# Substitutions in a nanobody designed against a ChaB family protein

The target was a ChaB family protein from an unclassified Massilia. Its binding site was a mostly helical surface, with a few loop residues, that combined hydrophobic side chains with polar and charged ones.

Target sequence: MPYRSISELPPKVRASLPQYAHETYQQVFNEAWDQYADRGEAREQSAHLLAWKTAVKRKYRKNEETGDWEPAG

Starting nanobody (VHH) sequence: QVQLVESGGGSVQPGESLRLSCQASGRDFFTMSMAWYRQAPGKQRELVARITFLDSTKYGDSAWGRFTISRDNTRNTVYLQMTSLNVEDTAVYYCNGRLVILGPNPYYIDYWGRGTQVTVSS

In silico complex, binder last:
């Protein structure tokens, strides 16, 4: 389910990430949630993992031409 | 490859407690969703508890208020603290790790331990 505000993010995300990364996490999660609508049981965990790796680990970025999330490194 | 090894099972009397441990070897423990399932003789395997890498938990009906799942990422270990055990809790308890593979079409791989026997009898 998409997050309407950074205050709705999981407590571990809010505690572990600096505030400027909370907005990135929310945005990546919400986009991935929509993109993964047909992934069934994997949908939520995939969206969280992508958001985490993007906001914390900087391992993915969005390709503006394809809309796909790609490894950044 | 991920390998999961359960421990902590045994025989106890009704009302007693046990703590199960599951040690993961290999890569990527931090990003895995971990779970405990159980299977009693003649029954289907059922979820007991699940914990995501963000520490969000979900419990099966059988665990209601008696069991607690937790994880220790520094030791690559997930735990199941079981209290107020009764004879219906007798089962083989299995550790599960679910690893999501990211990409345009994300999917998951389940890893299973071999199980640890818990027997509750007077």
């Amino acid at each position: 389910m998409p997050y309407r505000s950074i205050s709705e993010l999981p407590p571990k995300v809010r505690a572990s990430l600096p505030q400027y990364a909370h907005e990135t996490y929310q945005q990546v999660f919400n986009e991935a949630w929509d993109q993964y609508a047909d992934r069934g049981e994997a949908r939520e965990q995939s969206a969280h993992l992508l958001a985490w790796k993007t906001a914390v680990k900087r391992k993915y970025r969005k390709n503006e031409e394809t809309g796909d999330w790609e490894p950044a490194g | 490859q991920v390998q999961l090894v359960e421990s902590g099972g045994g025989s106890v009397q009704p009302g007693e407690s046990l703590r199960l441990s599951c040690q993961a070897s290999g890569r990527d423990f931090f990003t895995m969703s971990m779970a405990w399932y159980r299977q009693a003789p003649g029954k289907q395997r059922e979820l007991v508890a699940r914990i995501t890498f963000l520490d969000s938990t979900k419990y099966g009906d059988s665990a209601w208020g008696r069991f607690t799942i937790s994880r220790d990422n520094t030791r690559n270990t997930v735990y199941l603290q079981m209290t107020s055990l009764n004879v219906e809790d007798t089962a083989v308890y299995y550790c599960n790790g679910r690893l999501v593979i990211l990409g345009p079409n994300p999917y998951y791989i389940d890893y299973w331990g071999r199980g640890t026997q818990v027997t509750v009898s007077s």

All structures were computed models, and all binding outcomes were predictions rather than measurements. Residues are numbered sequentially along each chain, not by an antibody scheme.

In the starting model, the binder's CDR1 and CDR2 loops met a hydrophobic patch around target Leu49 and Trp52, while CDR3 lay across target Tyr36, Glu41, Gln45, Ser46 and their neighbours. Each step modified the best design so far, called the parent sequence. All substitutions refer to the binder.

## Step 1. Arg98Lys and Asn105Gln

In CDR3, Arg98 formed a salt bridge with target Glu41 and a backbone hydrogen bond to target Gln45, while Asn105 only grazed target Arg39. With both replaced, the modelled interface improved, and the variant became the parent sequence.

Lys98 scarcely reached Glu41, but Gln105 rested against Arg39, and binder Thr52 now met Gln45. Binder Leu102 lost contact with target Tyr60, and binder Tyr108 lost its hydrogen bond to Glu41. Glutamine's extra reach may have helped, although neither substitution was tested alone.

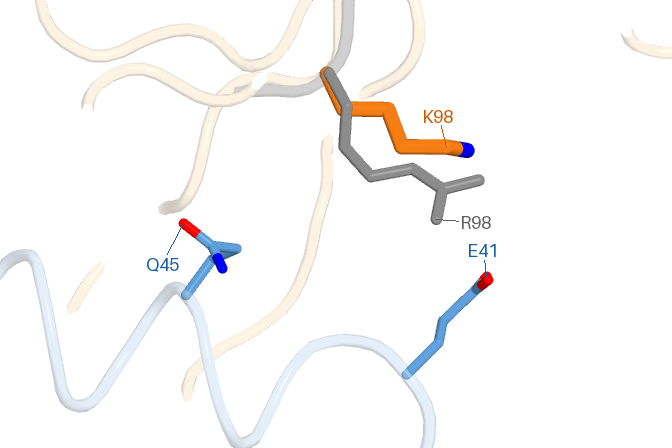
Arg98Lys beside target Glu41 and Gln45, with the old side chain in gray, the new one in orange and target residues in blue. In every panel, a dashed line is a polar contact in that particular model; the text counts only contacts that most of the models share.

## Step 2. Leu102Phe

Leu102, in CDR3, lay against the helical target residues Ser46, Leu49 and Leu50. The phenylalanine variant was predicted to bind far more weakly and was discarded. It could not be placed reliably on the target, perhaps because a rigid ring was too large for the space leucine filled.

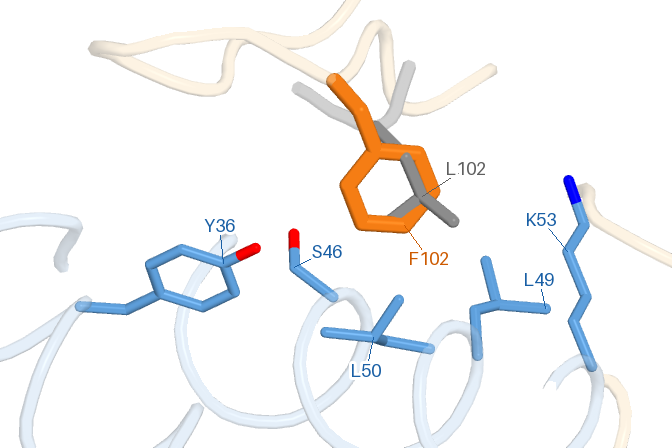
Leu102Phe with target Tyr36, Ser46, Leu49, Leu50 and Lys53.

## Step 3. Pro106Met

Methionine replaced the CDR3 proline that contacted target Tyr36, Arg39 and Ser46. This was predicted to impair binding severely, and the parent sequence was retained. No dependable binding geometry emerged. Proline restricts the backbone, so its removal may have loosened the loop.

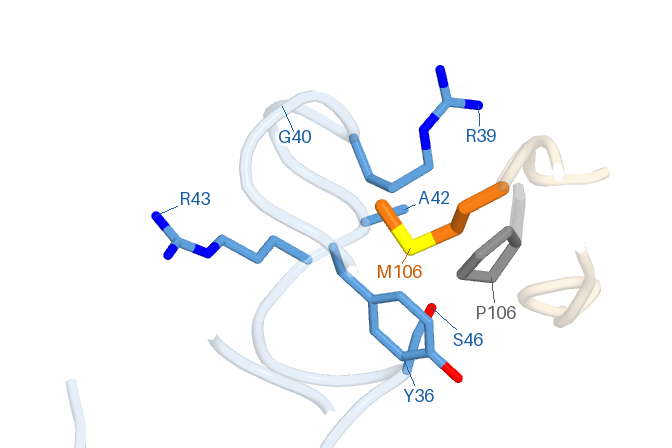
Pro106Met laid onto the parent's pose, near target Tyr36, Arg39 and Ser46.

## Step 4. Leu54Phe and Leu102Trp

Leu54, in CDR2, nestled among target Pro10, Val13, His48 and Trp52, while Leu102 met target Ser46, Leu49 and Leu50. The doubly aromatic variant was a much poorer predicted binder and was dropped. Its position on the target was uncertain. Crowding at position 102 would agree with step 2, but the effect of Phe54 could not be separated.

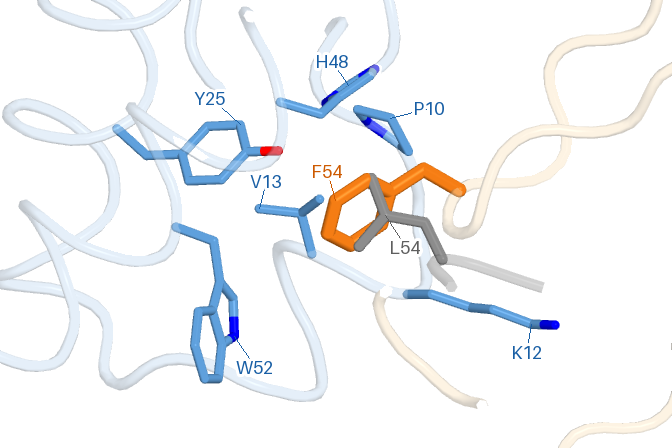
Leu54Phe among target Pro10, Val13, His48 and Trp52.

## Step 5. Thr31Tyr

Thr31, in CDR1, touched target Leu49. Tyrosine left predicted binding essentially unchanged, so the parent sequence stood. Tyr31 kept the Leu49 contact and reached target Lys53, and binder Leu102 regained target Tyr60. There appeared to be room for a ring here, but the added contacts brought no evident advantage.

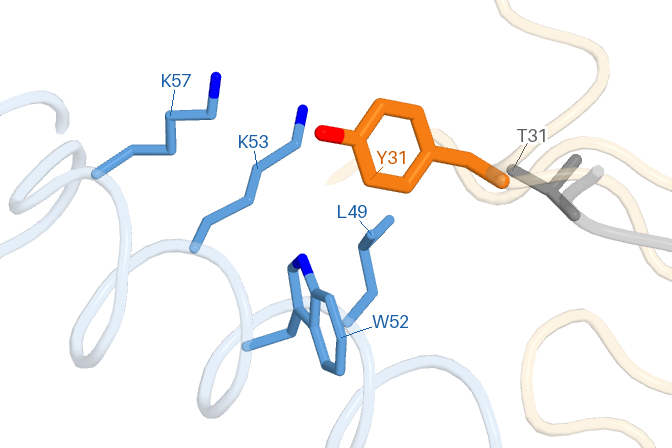
Thr31Tyr with target Leu49, Trp52, Lys53 and Lys57.

## Step 6. Leu54Arg and Val100Ala

Leu54 occupied the patch around target Val13 and Trp52, and Val100, in CDR3, contacted target Gln45, Ser46 and Leu49. The modelled interface deteriorated sharply, and neither substitution was kept. The complex was too uncertain for contacts to be assigned. A charge in a largely nonpolar patch, reduced packing from alanine, or both could have been responsible.

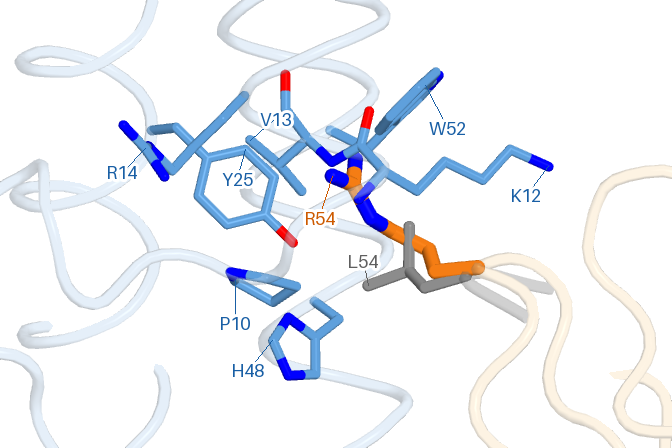
Leu54Arg laid onto the parent's pose, near target Pro10, Lys12, Val13, His48 and Trp52.

## Step 7. Pro104Gly

Pro104, in CDR3, made only marginal contact with target Tyr36. Glycine was predicted to impair binding greatly and was not adopted. The variant had no well-defined placement. So slight a contact could hardly explain this; more plausibly, exchanging the most constrained residue for the most flexible one disturbed the loop's shape.

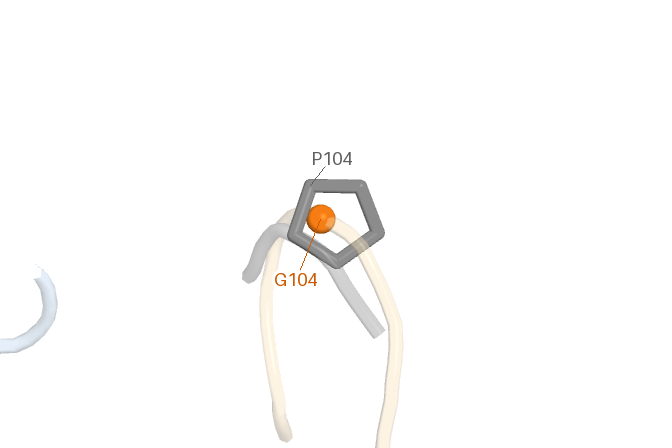
Pro104Gly, with no target residue near enough to be drawn.

## Step 8. Leu102Arg and Tyr108Trp

Within CDR3, Leu102 rested on target Ser46, Leu49 and Leu50, and Tyr108 on target Glu41 and Ala42. Replacing both gave a far poorer predicted binder, which was set aside. No trustworthy arrangement of the complex was found. Arginine probably suited the target's leucines badly, though the bulk of tryptophan may also have mattered.

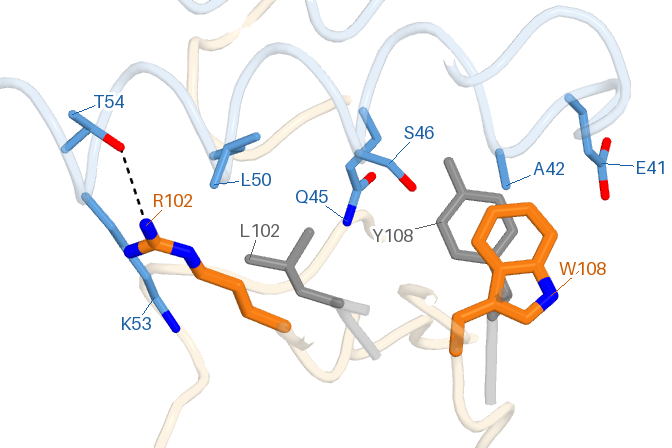
Leu102Arg and Tyr108Trp with target Glu41, Ala42, Ser46 and Leu50.

## Step 9. Phe30Trp

Phe30, in CDR1, leaned on target Trp52. The tryptophan variant was predicted to bind more tightly and became the parent sequence. Trp30 retained that contact and extended to target Leu49 and Lys53. Its larger ring system probably covered more of the helix's nonpolar surface, which can include the hydrocarbon portion of a lysine.

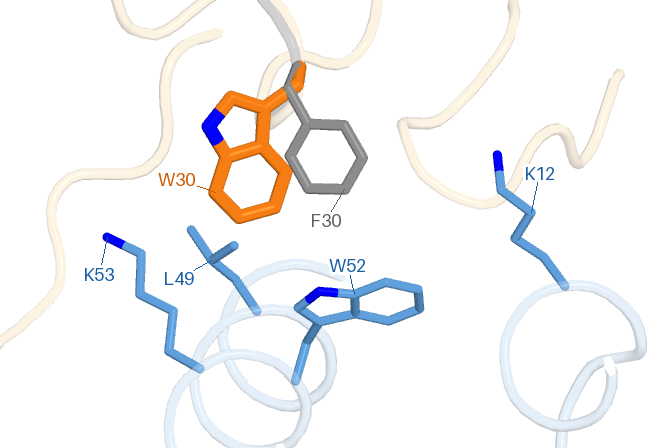
Phe30Trp beside target Lys12, Leu49, Trp52 and Lys53.

## Step 10. Thr31Phe and Thr52Asn

Thr31 contacted target Leu49, and Thr52, in CDR2, contacted target Gln45. Together the substitutions made the modelled interface deteriorate greatly, and both were rejected.

Phe31 met target Leu49 and Lys53, which binder Trp30 no longer touched, and Asn52 had no stable partner. A salt bridge from binder Lys98 to target Glu41, present in this parent's model, also disappeared. New contacts from binder Leu102, Pro104 and Tyr108 to target Tyr60, Asp68 and Glu41, respectively, did not compensate. Competition between the neighbouring rings and the loss of Thr52 were both plausible causes.

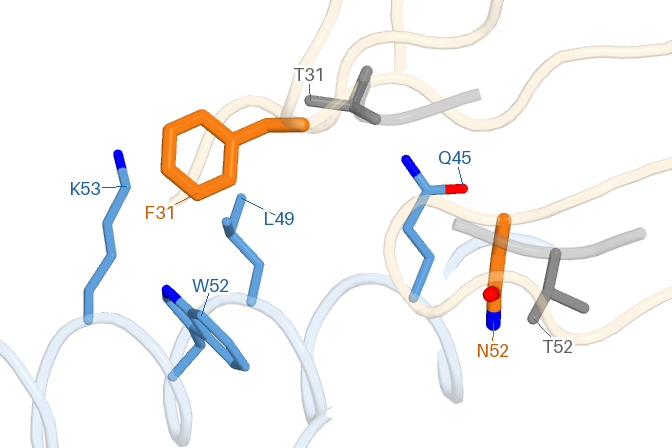
Thr31Phe and Thr52Asn with target Gln45, Leu49, Trp52 and Lys53.

## Step 11. Leu54Phe and Gln105Trp

In this parent sequence, Leu54 touched target Pro10, Lys12, Val13, His48 and Trp52, while Gln105 lay against target Arg39. The variant was predicted to bind much more weakly and was not carried forward. Its binding mode was unresolved. As in step 4, Phe54 may have overfilled its site, but a second substitution again obscured the cause.

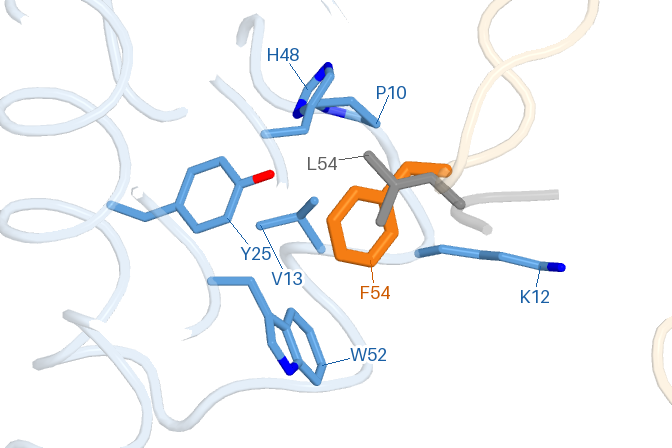
Leu54Phe with target Pro10, Lys12, Val13, Tyr25, His48 and Trp52.

## Step 12. Val100Phe

Val100 sat against target Gln45, Ser46 and Leu49. Phenylalanine was predicted to improve binding and entered the parent sequence. Its ring contacted target Ala42 and Gln45 instead. Binder Tyr108 recovered its hydrogen bond to target Glu41, while binder Lys98 lost its salt bridge to that residue. The ring may have filled space along the helix that valine could not reach.

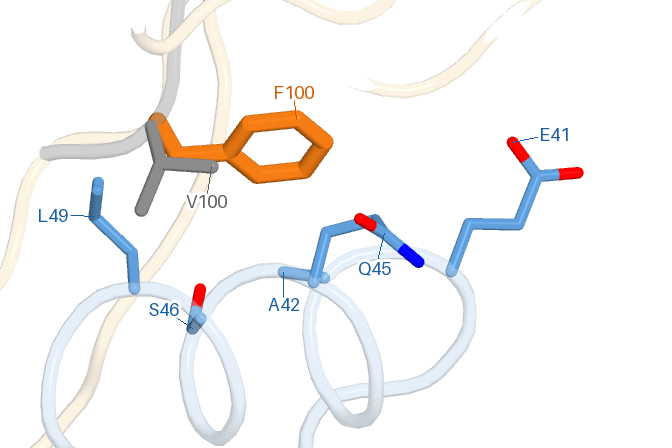
Val100Phe beside target Glu41, Ala42, Gln45, Ser46 and Leu49.

## Step 13. Pro106Thr

Threonine was introduced where Pro106 met target Tyr36, Arg39 and Ser46. The result was a far poorer predicted binder, leaving the parent sequence in place. Modelling gave no reliable complex. Threonine is close to proline in size, which suggested that the ring mattered more than side-chain volume.

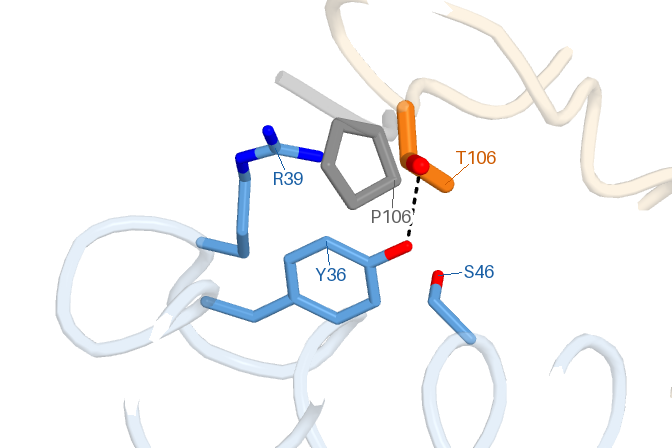
Pro106Thr with target Tyr36, Arg39 and Ser46.

## Step 14. Leu54Ile and Leu102Met

Leu54 contacted target Pro10, Val13, His48 and Trp52, and Leu102 contacted target Ser46, Leu49 and Leu50. With these conservative substitutions the modelled interface deteriorated, so both leucines stayed.

Ile54 lost Val13, whereas Met102 kept leucine's partners. Target Leu49 gained contact with binder Phe100 and lost it with binder Trp30. Aliphatic side chains of similar size apparently preserved the binding mode, but at least one seemed to fit less well than leucine.

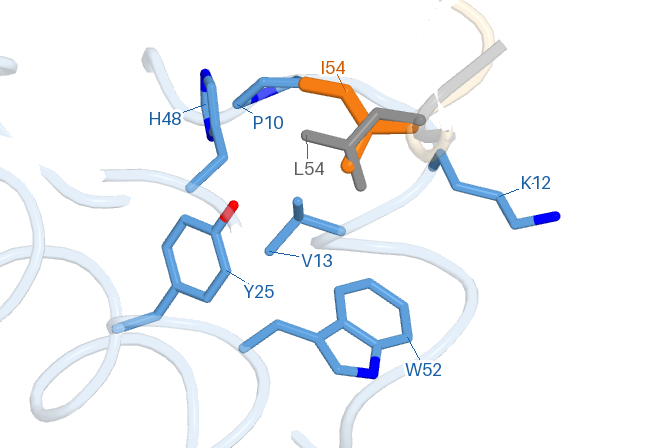
Leu54Ile among target Pro10, Val13, His48 and Trp52.

## Step 15. Thr52Leu

Thr52 rested against target Gln45. Leucine was predicted to impair binding severely and was discarded. Leu52 still touched Gln45, so the contacts did not explain the result. Threonine's small, branched, hydroxyl-bearing side chain may have supported the shape of CDR2, which would also fit step 10.

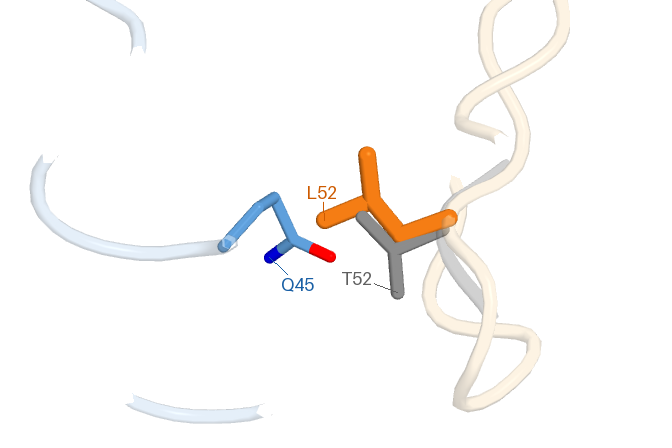
Thr52Leu beside target Gln45.

## Step 16. Ser33Asn and Gly103Ile

Ser33, in CDR1, lightly brushed target Gln45, and Gly103, in CDR3, hardly reached target Tyr36. The double variant was predicted to bind more weakly and was not retained. Asn33 settled against Gln45, while Ile103 made no persistent target contact. Isoleucine may have strained a turn suited to glycine, although a cost from Asn33 could not be excluded.

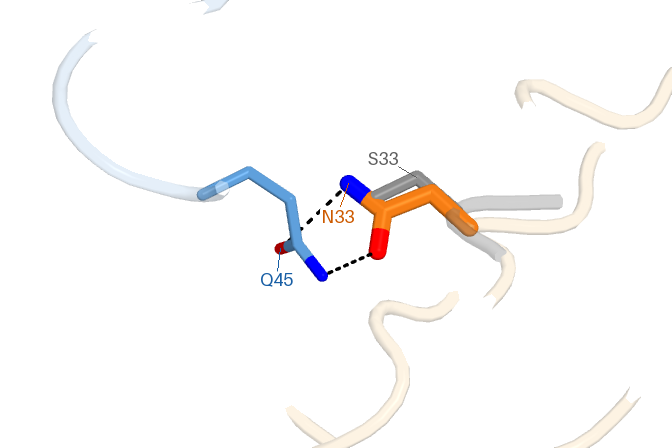
Ser33Asn beside target Gln45.

## Step 17. Pro106Leu

Leucine replaced the proline lying against target Tyr36, Arg39 and Ser46. The modelled interface deteriorated greatly, and the parent sequence was kept. Leu106 held the same partners, but binder Gln105 lost target Arg39 and binder Tyr108 lost target Ala42. These losses suggested that proline helped to position its neighbours.

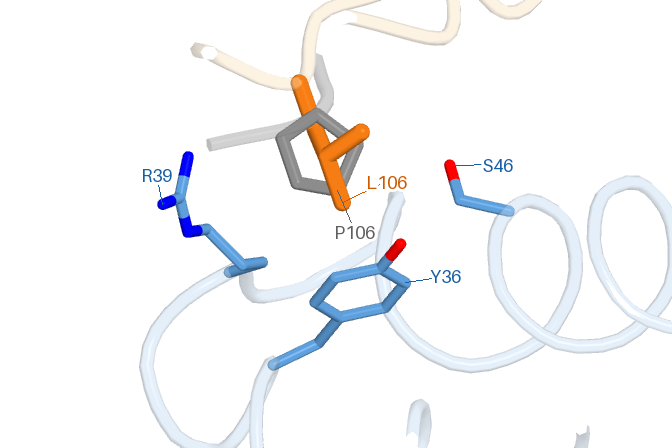
Pro106Leu with target Tyr36, Arg39 and Ser46.

## Step 18. Pro106Asn

The same proline, in contact with target Tyr36, Arg39 and Ser46, was exchanged for asparagine. This variant was a much poorer predicted binder and was rejected.

Asn106 touched Tyr36 and Ser46 and formed a hydrogen bond to Tyr36, and binder Pro104 gained a backbone hydrogen bond to Arg39. However, binder Gln105 lost its packing against Arg39, as did binder Tyr108 against target Glu41 and Ala42. The new hydrogen bonds apparently could not replace the loop geometry set by proline.

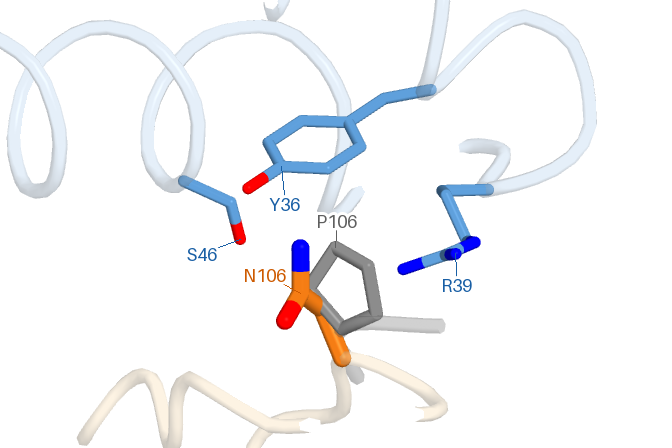
Pro106Asn with target Tyr36, Arg39 and Ser46.

## Final design and preferences of the target

The best design arose in step 12 and carried Phe30Trp, Arg98Lys, Val100Phe and Asn105Gln. It was a far better predicted binder than the starting nanobody, and its interface was modelled with confidence.

Final sequence: QVQLVESGGGSVQPGESLRLSCQASGRDFWTMSMAWYRQAPGKQRELVARITFLDSTKYGDSAWGRFTISRDNTRNTVYLQMTSLNVEDTAVYYCNGKLFILGPQPYYIDYWGRGTQVTVSS

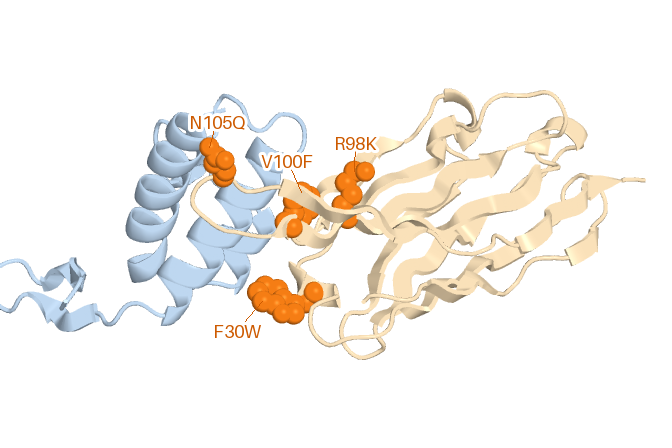
The whole final complex, with the target in pale blue, the binder in pale orange and side chains that differ from the start as orange spheres.

On the patch around target Leu49 and Trp52, the predictions favored a large aromatic at binder position 30 and leucine at position 54, although Leu54 was never changed alone. Binder Phe53 also covered this patch and made a backbone hydrogen bond to target Lys12, with which binder Asp55 formed a salt bridge; neither was varied. Threonine was preferred at binder position 52, against target Gln45, while a ring at position 31 brought no predicted gain.

In CDR3, the predictions favored phenylalanine at position 100 against target Ala42 and Gln45, leucine at 102 against target Ser46, Leu49 and Leu50, and proline at 106 against target Tyr36, Arg39 and Ser46. Binder Gln105 and Tyr108 completed the interface at target Arg39 and Glu41, respectively, though their individual contributions were not isolated.

The predictions argued against replacing binder Pro104, Pro106 or Thr52, and against designs with aromatic or positively charged residues at positions 54 and 102. Extra contacts alone were a poor guide. Overall, the models favored larger hydrophobic side chains at positions 30 and 100, with the leucines and the likely loop-shaping residues left intact.